Target, the bacterial toxin RelE: MHIIKPRTIREYERQHPDARASLEDWLIKVKAAKWDDISDVRQTFNRADPVVLQDGETVTVFNISGNKYRLITTVRYRKKKVFILMLLTHAEYSKETWKDQLCKPR

Starting minibinder: DEEEEREEFVKDLIYYFFDRLGLDDDEAAMQKFFEAAKKVFKKFKDKDKELQKKFIELTNLMMKELGGLPSDISEEEIEKRLEKVIKKLLQ

Predicted starting complex, target first:
Amino acid sequence: MHIIKPRTIREYERQHPDARASLEDWLIKVKAAKWDDISDVRQTFNRADPVVLQDGETVTVFNISGNKYRLITTVRYRKKKVFILMLLTHAEYSKETWKDQLCKPR
Amino acid sequence: DEEEEREEFVKDLIYYFFDRLGLDDDEAAMQKFFEAAKKVFKKFKDKDKELQKKFIELTNLMMKELGGLPSDISEEEIEKRLEKVIKKLLQ
């Protein structure tokens, strides 16, 4: 897959040094993968979670460093692209305020 | 280098913005927006770090202010609207 904003991962690693190894592993596996659907994603990352937002967009959520962090992405299967959107702590993810931030403005 | 970093950020911002519109196949329009955005963000180079932390917020405000514009919009009009977006975000 082609990753948009790979530099953002370096910023996340600086902010969260304990996530570095997991984020580097994520980058390697995503760059090597060719995903056609969520089933393919789950063969690479079995806990990957597709979340449908209120505007009908689907984001794909990955666990980073076990349950400590959630990496929020958009996966475009036809174009083989992955957008890196947010890295959230478990607490921030559970508040669900990030869902409103990612919906198309009305 | 700060200029290279800014141009990479702008490239990613324009690509994500067009992806959210479903218009990322229109390379000519993306290139026009990219050229306009490079000029505008250079005017705000003293705010590079602040703006680069606000990628999602920038995209949301761009969707609101620029998302309905015709594909034949002038580069000058894009620049004016982007300046308005950045000023609104930084206040």

Every structure and binding outcome here was predicted by computation, and none was measured.

## Round 1: N60V

N60V replaced an asparagine in the binder's third helix that hydrogen-bonded to the backbone of target Q101. Predicted binding went down, and the starting design remained the incumbent. V60 rested against target P105, and binder R20 gained a salt bridge to target D55. Valine's side chain cannot hydrogen-bond, and that loss probably outweighed the new contacts.

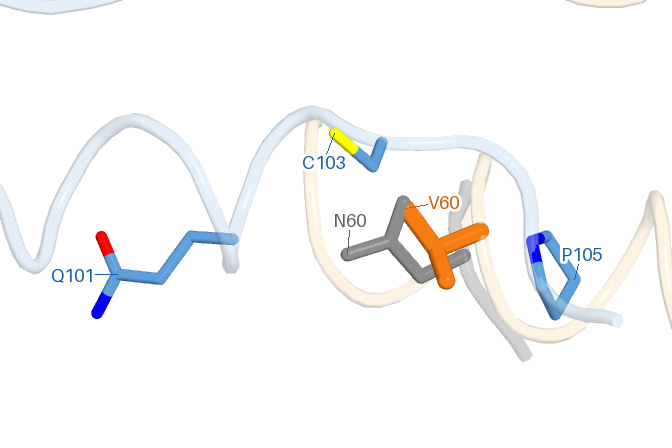
N60V near target Q101, C103 and P105, with the old side chain gray, the new one orange and target residues blue. Each close-up shows one of several predicted models, with close polar atoms joined by dashes; the description keeps to bonds found in a majority of the models.

## Round 2: D24E

D24E lengthened a binder loop residue that lay against target K79 and formed a salt bridge with it. The variant gained predicted affinity and became the incumbent. E24 still touched K79, but its salt bridge went to target R78. Glutamate may have suited this loop better than aspartate, though the new bridge was not necessarily the cause.

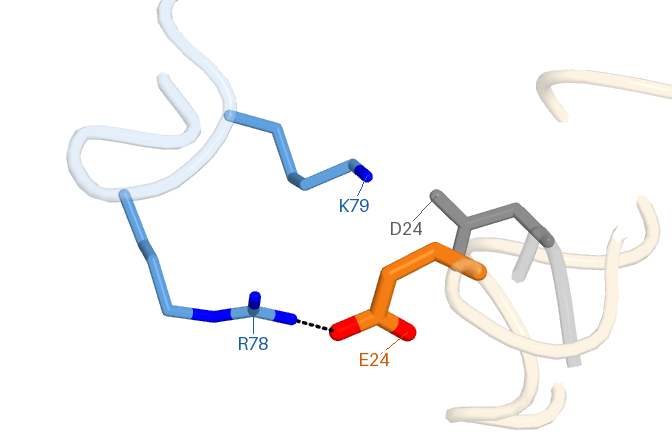
D24E beside target R78 and K79.

## Round 3: Y15E

Y15E replaced a first-helix tyrosine that, in the incumbent, only grazed target I4, K81 and F83. Checked in silico, it looked like an upgrade and was kept. E15 formed a salt bridge with K81, suggesting that a complementary charge was worth more here than a loosely seated ring.

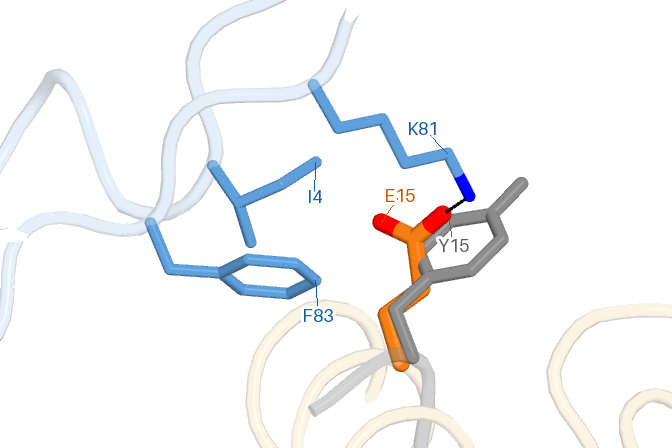
Y15E with target I4, K81 and F83.

## Round 4: F55W

F55W enlarged a third-helix ring that leaned on target K5. Modelled binding rose, and the edit was carried forward. W55 lay against target P6 and L85. Binder F9 and D12 also reached P6, and binder E15 met target I4, while binder E8 lost its salt bridge to target R7 and binder I56 left L85. The broader ring probably helped by spanning P6 and L85 and reseating the first helix.

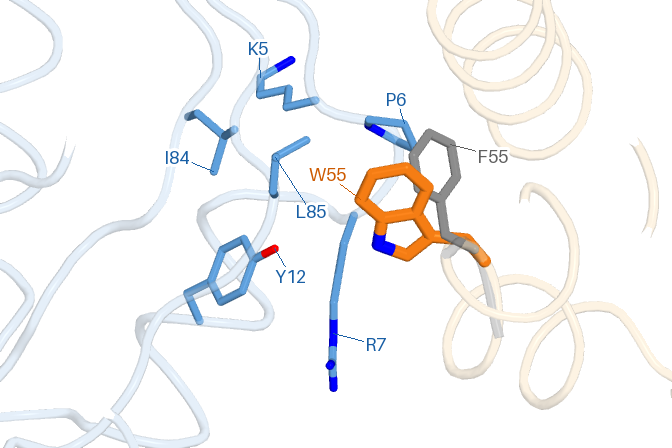
F55W among target K5, P6, R7 and L85.

## Round 5: Q52R

Q52R put a positive charge at a third-helix position with no stable target contact. Predicted affinity was about unchanged, so the incumbent stayed. R52 merely brushed target R7 and E11, apparently too loosely to matter, and binder N60 picked up target P105.

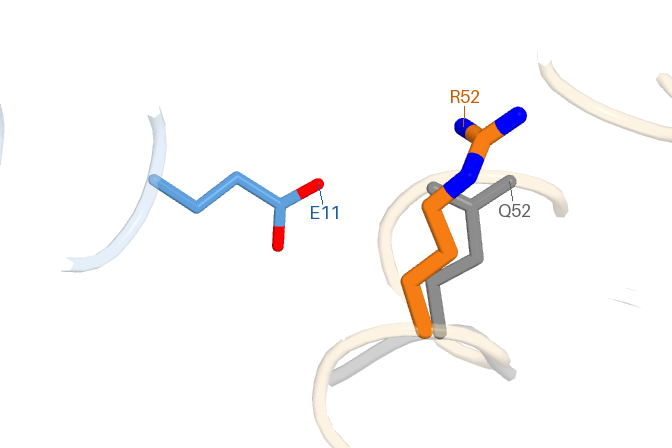
Q52R near target E11.

## Round 6: W55Y

W55Y swapped the binder tryptophan spanning target P6 and L85 for a smaller, more polar ring. In silico this was a downgrade, and it was dropped. Y55 touched target K5 and L85 and hydrogen-bonded to the backbone of target I84 and L85, but left P6. Binder R20 also lost its salt bridge to target D55 and its packing against target K104. The added hydrogen bonding apparently could not replace tryptophan's fit.

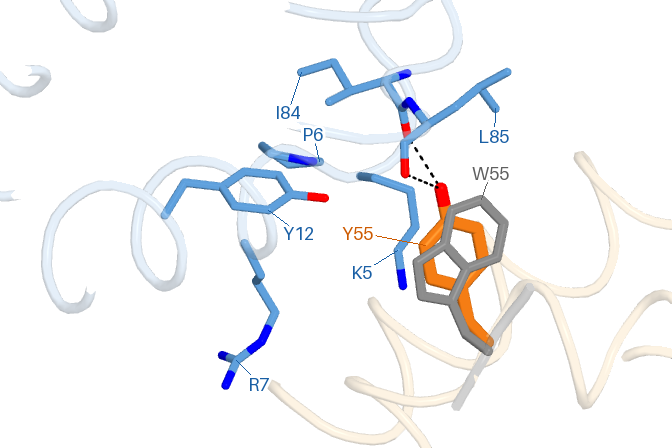
W55Y among target K5, P6, I84 and L85.

## Round 7: Y16E

Y16E put an acid in place of the first-helix tyrosine resting on target F83 and L85. Predicted binding fell far below the incumbent's, and Y16 stayed. The binder could not be placed reliably, so there were no new contacts to interpret. The likely cause was trading a ring for a charge against hydrophobic strand residues, where shedding water is costly for a carboxylate.

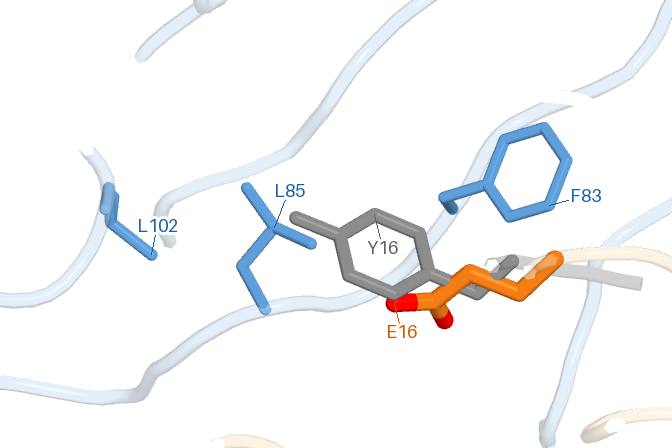
Y16E with target F83, L85 and L102.

## Round 8: I56V

I56V trimmed a third-helix side chain nestled against target M86 and L102. The variant lost computed affinity and was set aside. V56 kept the same partners, so the contacts did not explain the loss, though valine may have filled the space less snugly.

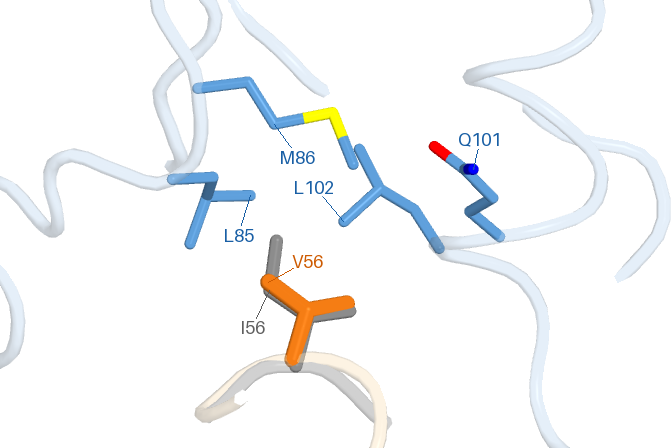
I56V beside target M86 and L102.

## Round 9: Y16H

Y16H placed a smaller ring where binder Y16 covered target F83 and L85. It looked like a downgrade in the model and was not kept. H16 touched both residues, but binder R20 lost its salt bridge to target D55 and its hydrogen bond to the target L102 backbone, and binder K64 left target P105. Histidine was probably too small or too polar for this hydrophobic patch.

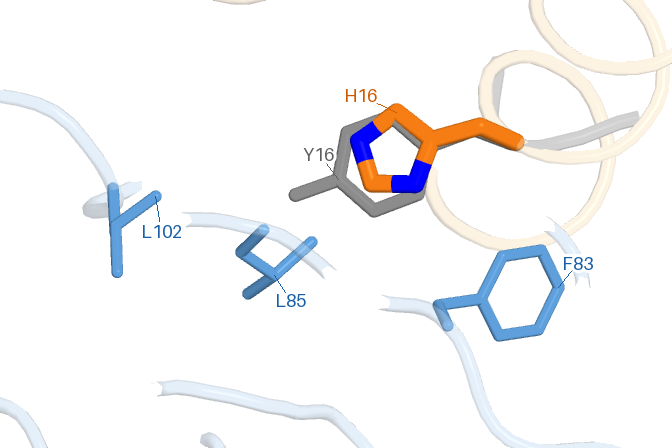
Y16H against target F83, L85 and L102.

## Round 10: E24A

E24A removed the binder loop acid that paired with target R78 and touched target K79. Predicted binding stayed about level, and the incumbent kept E24. A24 scarcely reached K79, while binder N60 met target P105. The R78 bridge thus seemed dispensable, and the gain in round 2 may have owed more to removing aspartate.

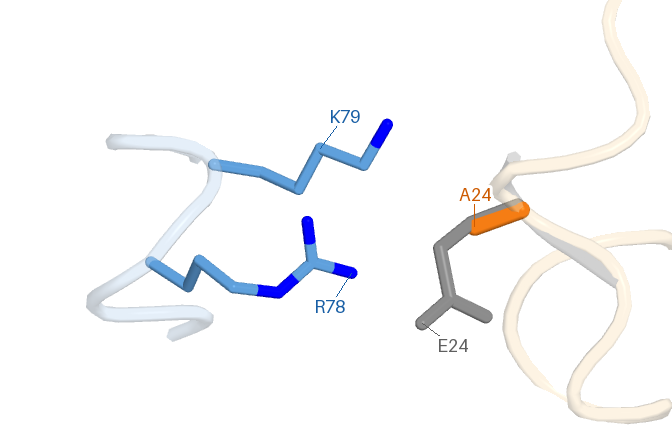
E24A beside target R78 and K79.

## Round 11: W55A

W55A stripped away the binder ring lying on target P6 and L85. The variant showed a loss in predicted affinity, so W55 stayed. A55 touched target P6 and R7. Binder Y16 and I56 reached P6 and L85 respectively, and binder K53 formed a salt bridge with target E11. However, binder D12 left P6, and binder R20 lost its bridge to target D55 and its backbone hydrogen bond to target K104. The rearrangement apparently could not make up for the missing bulk.

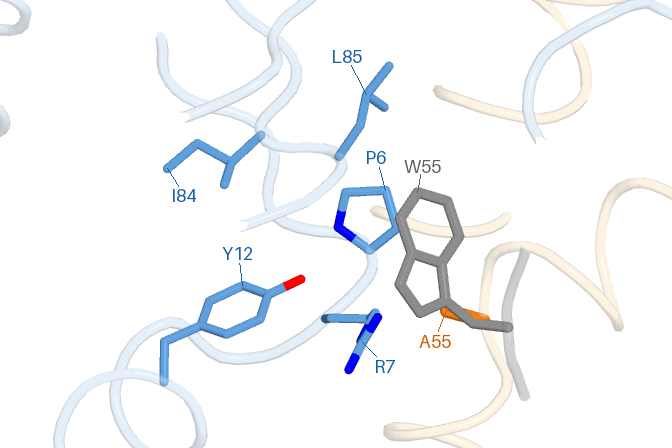
W55A among target P6, R7 and L85.

## Round 12: Y16W

Y16W enlarged the binder ring covering target F83 and L85. Checked in silico, it looked like a wash, and tyrosine was retained. W16 held the same partners, and binder N60 again met target P105. The patch seemed to accept either large aromatic, with no reward for extra size.

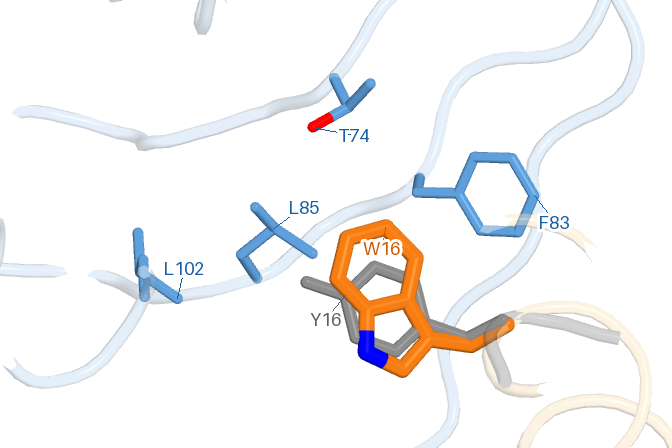
Y16W with target T74, F83, L85 and L102.

## Round 13: L13R/E24D

L13R/E24D charged a first-helix leucine that grazed target P6 and shortened the loop acid contacting target R78 and K79. Modelled binding dropped sharply, and the pair was discarded. R13 found no stable target partner, and D24 only skimmed K79. Binder F9 and D12 came off P6, and D12 lost its hydrogen bond to the target K5 backbone. Arginine may have unsettled the first helix, and aspartate had already fared worse than glutamate at position 24, but their shares of the loss could not be separated.

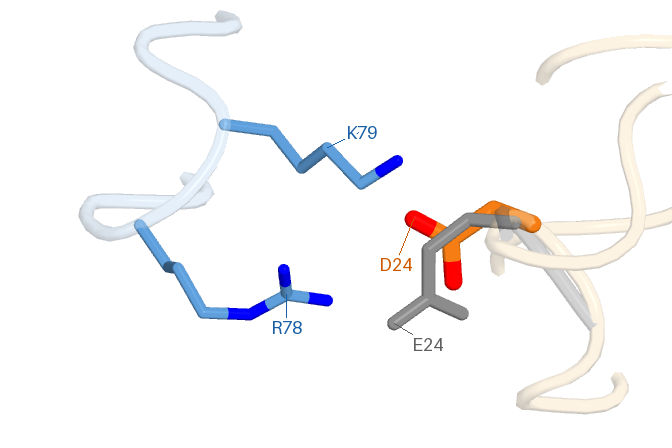
E24D beside target R78 and K79.

## Round 14: E5D

E5D shortened a first-helix acid in marginal contact with target R10. Computed affinity showed no real change, and E5 stayed. D5 was just as marginal, while binder N60 replaced binder K64 against target P105. Position 5 was probably too peripheral for acid length to matter.

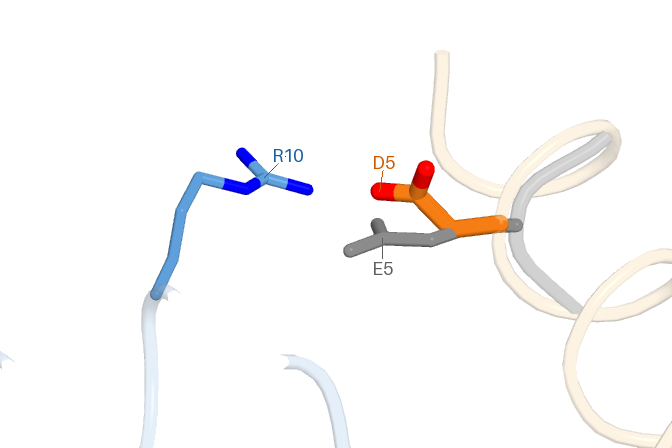
E5D near target R10.

## Round 15: I56F

I56F put a ring where the binder isoleucine met target M86 and L102. The prediction was a large downgrade, and I56 stayed. F56 kept both partners and added target L85, binder W55 touched target K5, and binder E8 regained its bridge to target R7. Meanwhile, binder F9 and D12 left target P6, and binder E15 left target I4. The bulky ring likely pushed the first helix out of the seating it had gained with F55W.

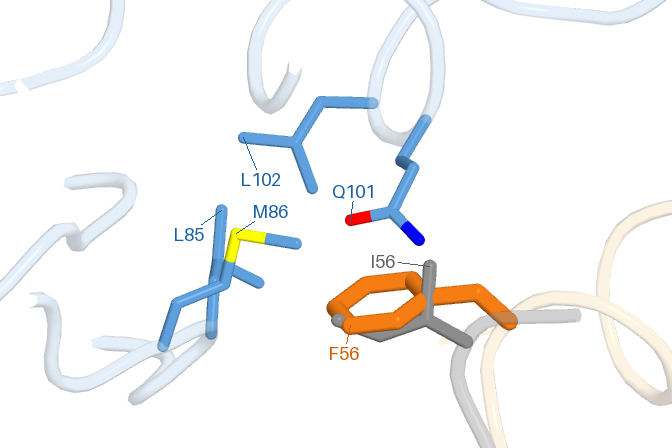
I56F among target L85, M86, Q101 and L102.

## Round 16: M30F/M63F

M30F/M63F replaced two binder methionines: M30 in the second helix, without stable target contact, and M63 in the third, against target K104 and P105. Predicted binding went up, and the pair became the incumbent. F30 stayed off the interface, F63 kept the same partners, and binder N60 added P105. A rigid ring at 63 may have fitted that target loop better, or F30 may have firmed up the binder's fold, but neither was tested alone.

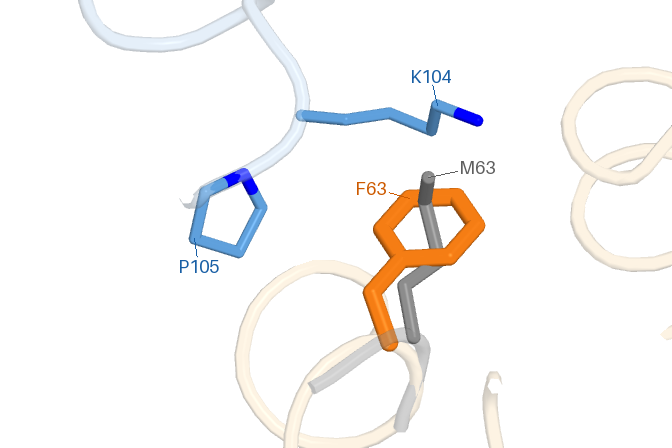
M63F against target K104 and P105.

## The final design and what RelE favors

The best design carried Y15E/D24E/M30F/F55W/M63F. It was predicted to bind far better than the start, with a confidently modelled interface.

Final sequence: DEEEEREEFVKDLIEYFFDRLGLEDDEAAFQKFFEAAKKVFKKFKDKDKELQKKWIELTNLMFKELGGLPSDISEEEIEKRLEKVIKKLLQ

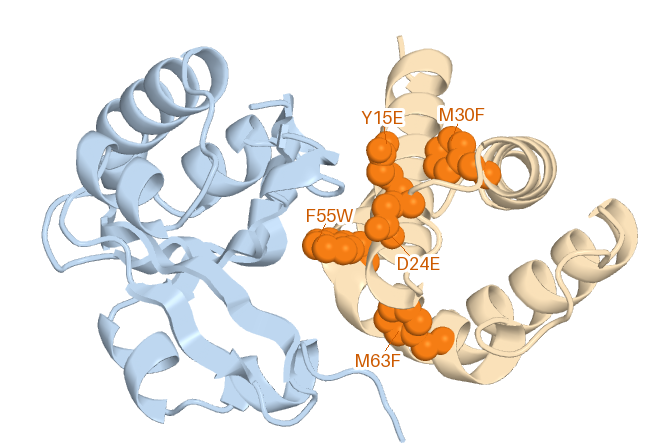
The whole final complex, with the target pale blue, the binder pale orange and side chains that differ from the start as orange spheres.

The predictions favor a closely fitted hydrophobic center. That means tyrosine or tryptophan at binder position 16 over target F83 and L85, tryptophan at binder 55 across target P6 and L85, and isoleucine at binder 56 against target M86 and L102. Nearby, they favor keeping binder F9 and D12 on target P6 and binder N60 hydrogen-bonded to the target Q101 backbone. Binder F63, against target K104 and P105, has support only together with F30.

Around that center, they favor complementary charges, most clearly binder E15 opposite target K81. The final model also paired binder D19 with target R76, binder D25 with target R78 and K79, and binder R20 with target D55 and E57, though these positions were never edited. At binder 24, glutamate was preferred to aspartate, but alanine did about as well as glutamate.

The predictions argue against an acid or a small polar ring at binder 16, smaller side chains at 55, shrinking or enlarging 56, valine at 60, and the L13R/E24D pair. Several weaker variants gained contacts at the edited site while losing others elsewhere, so an edit is best judged across the whole interface.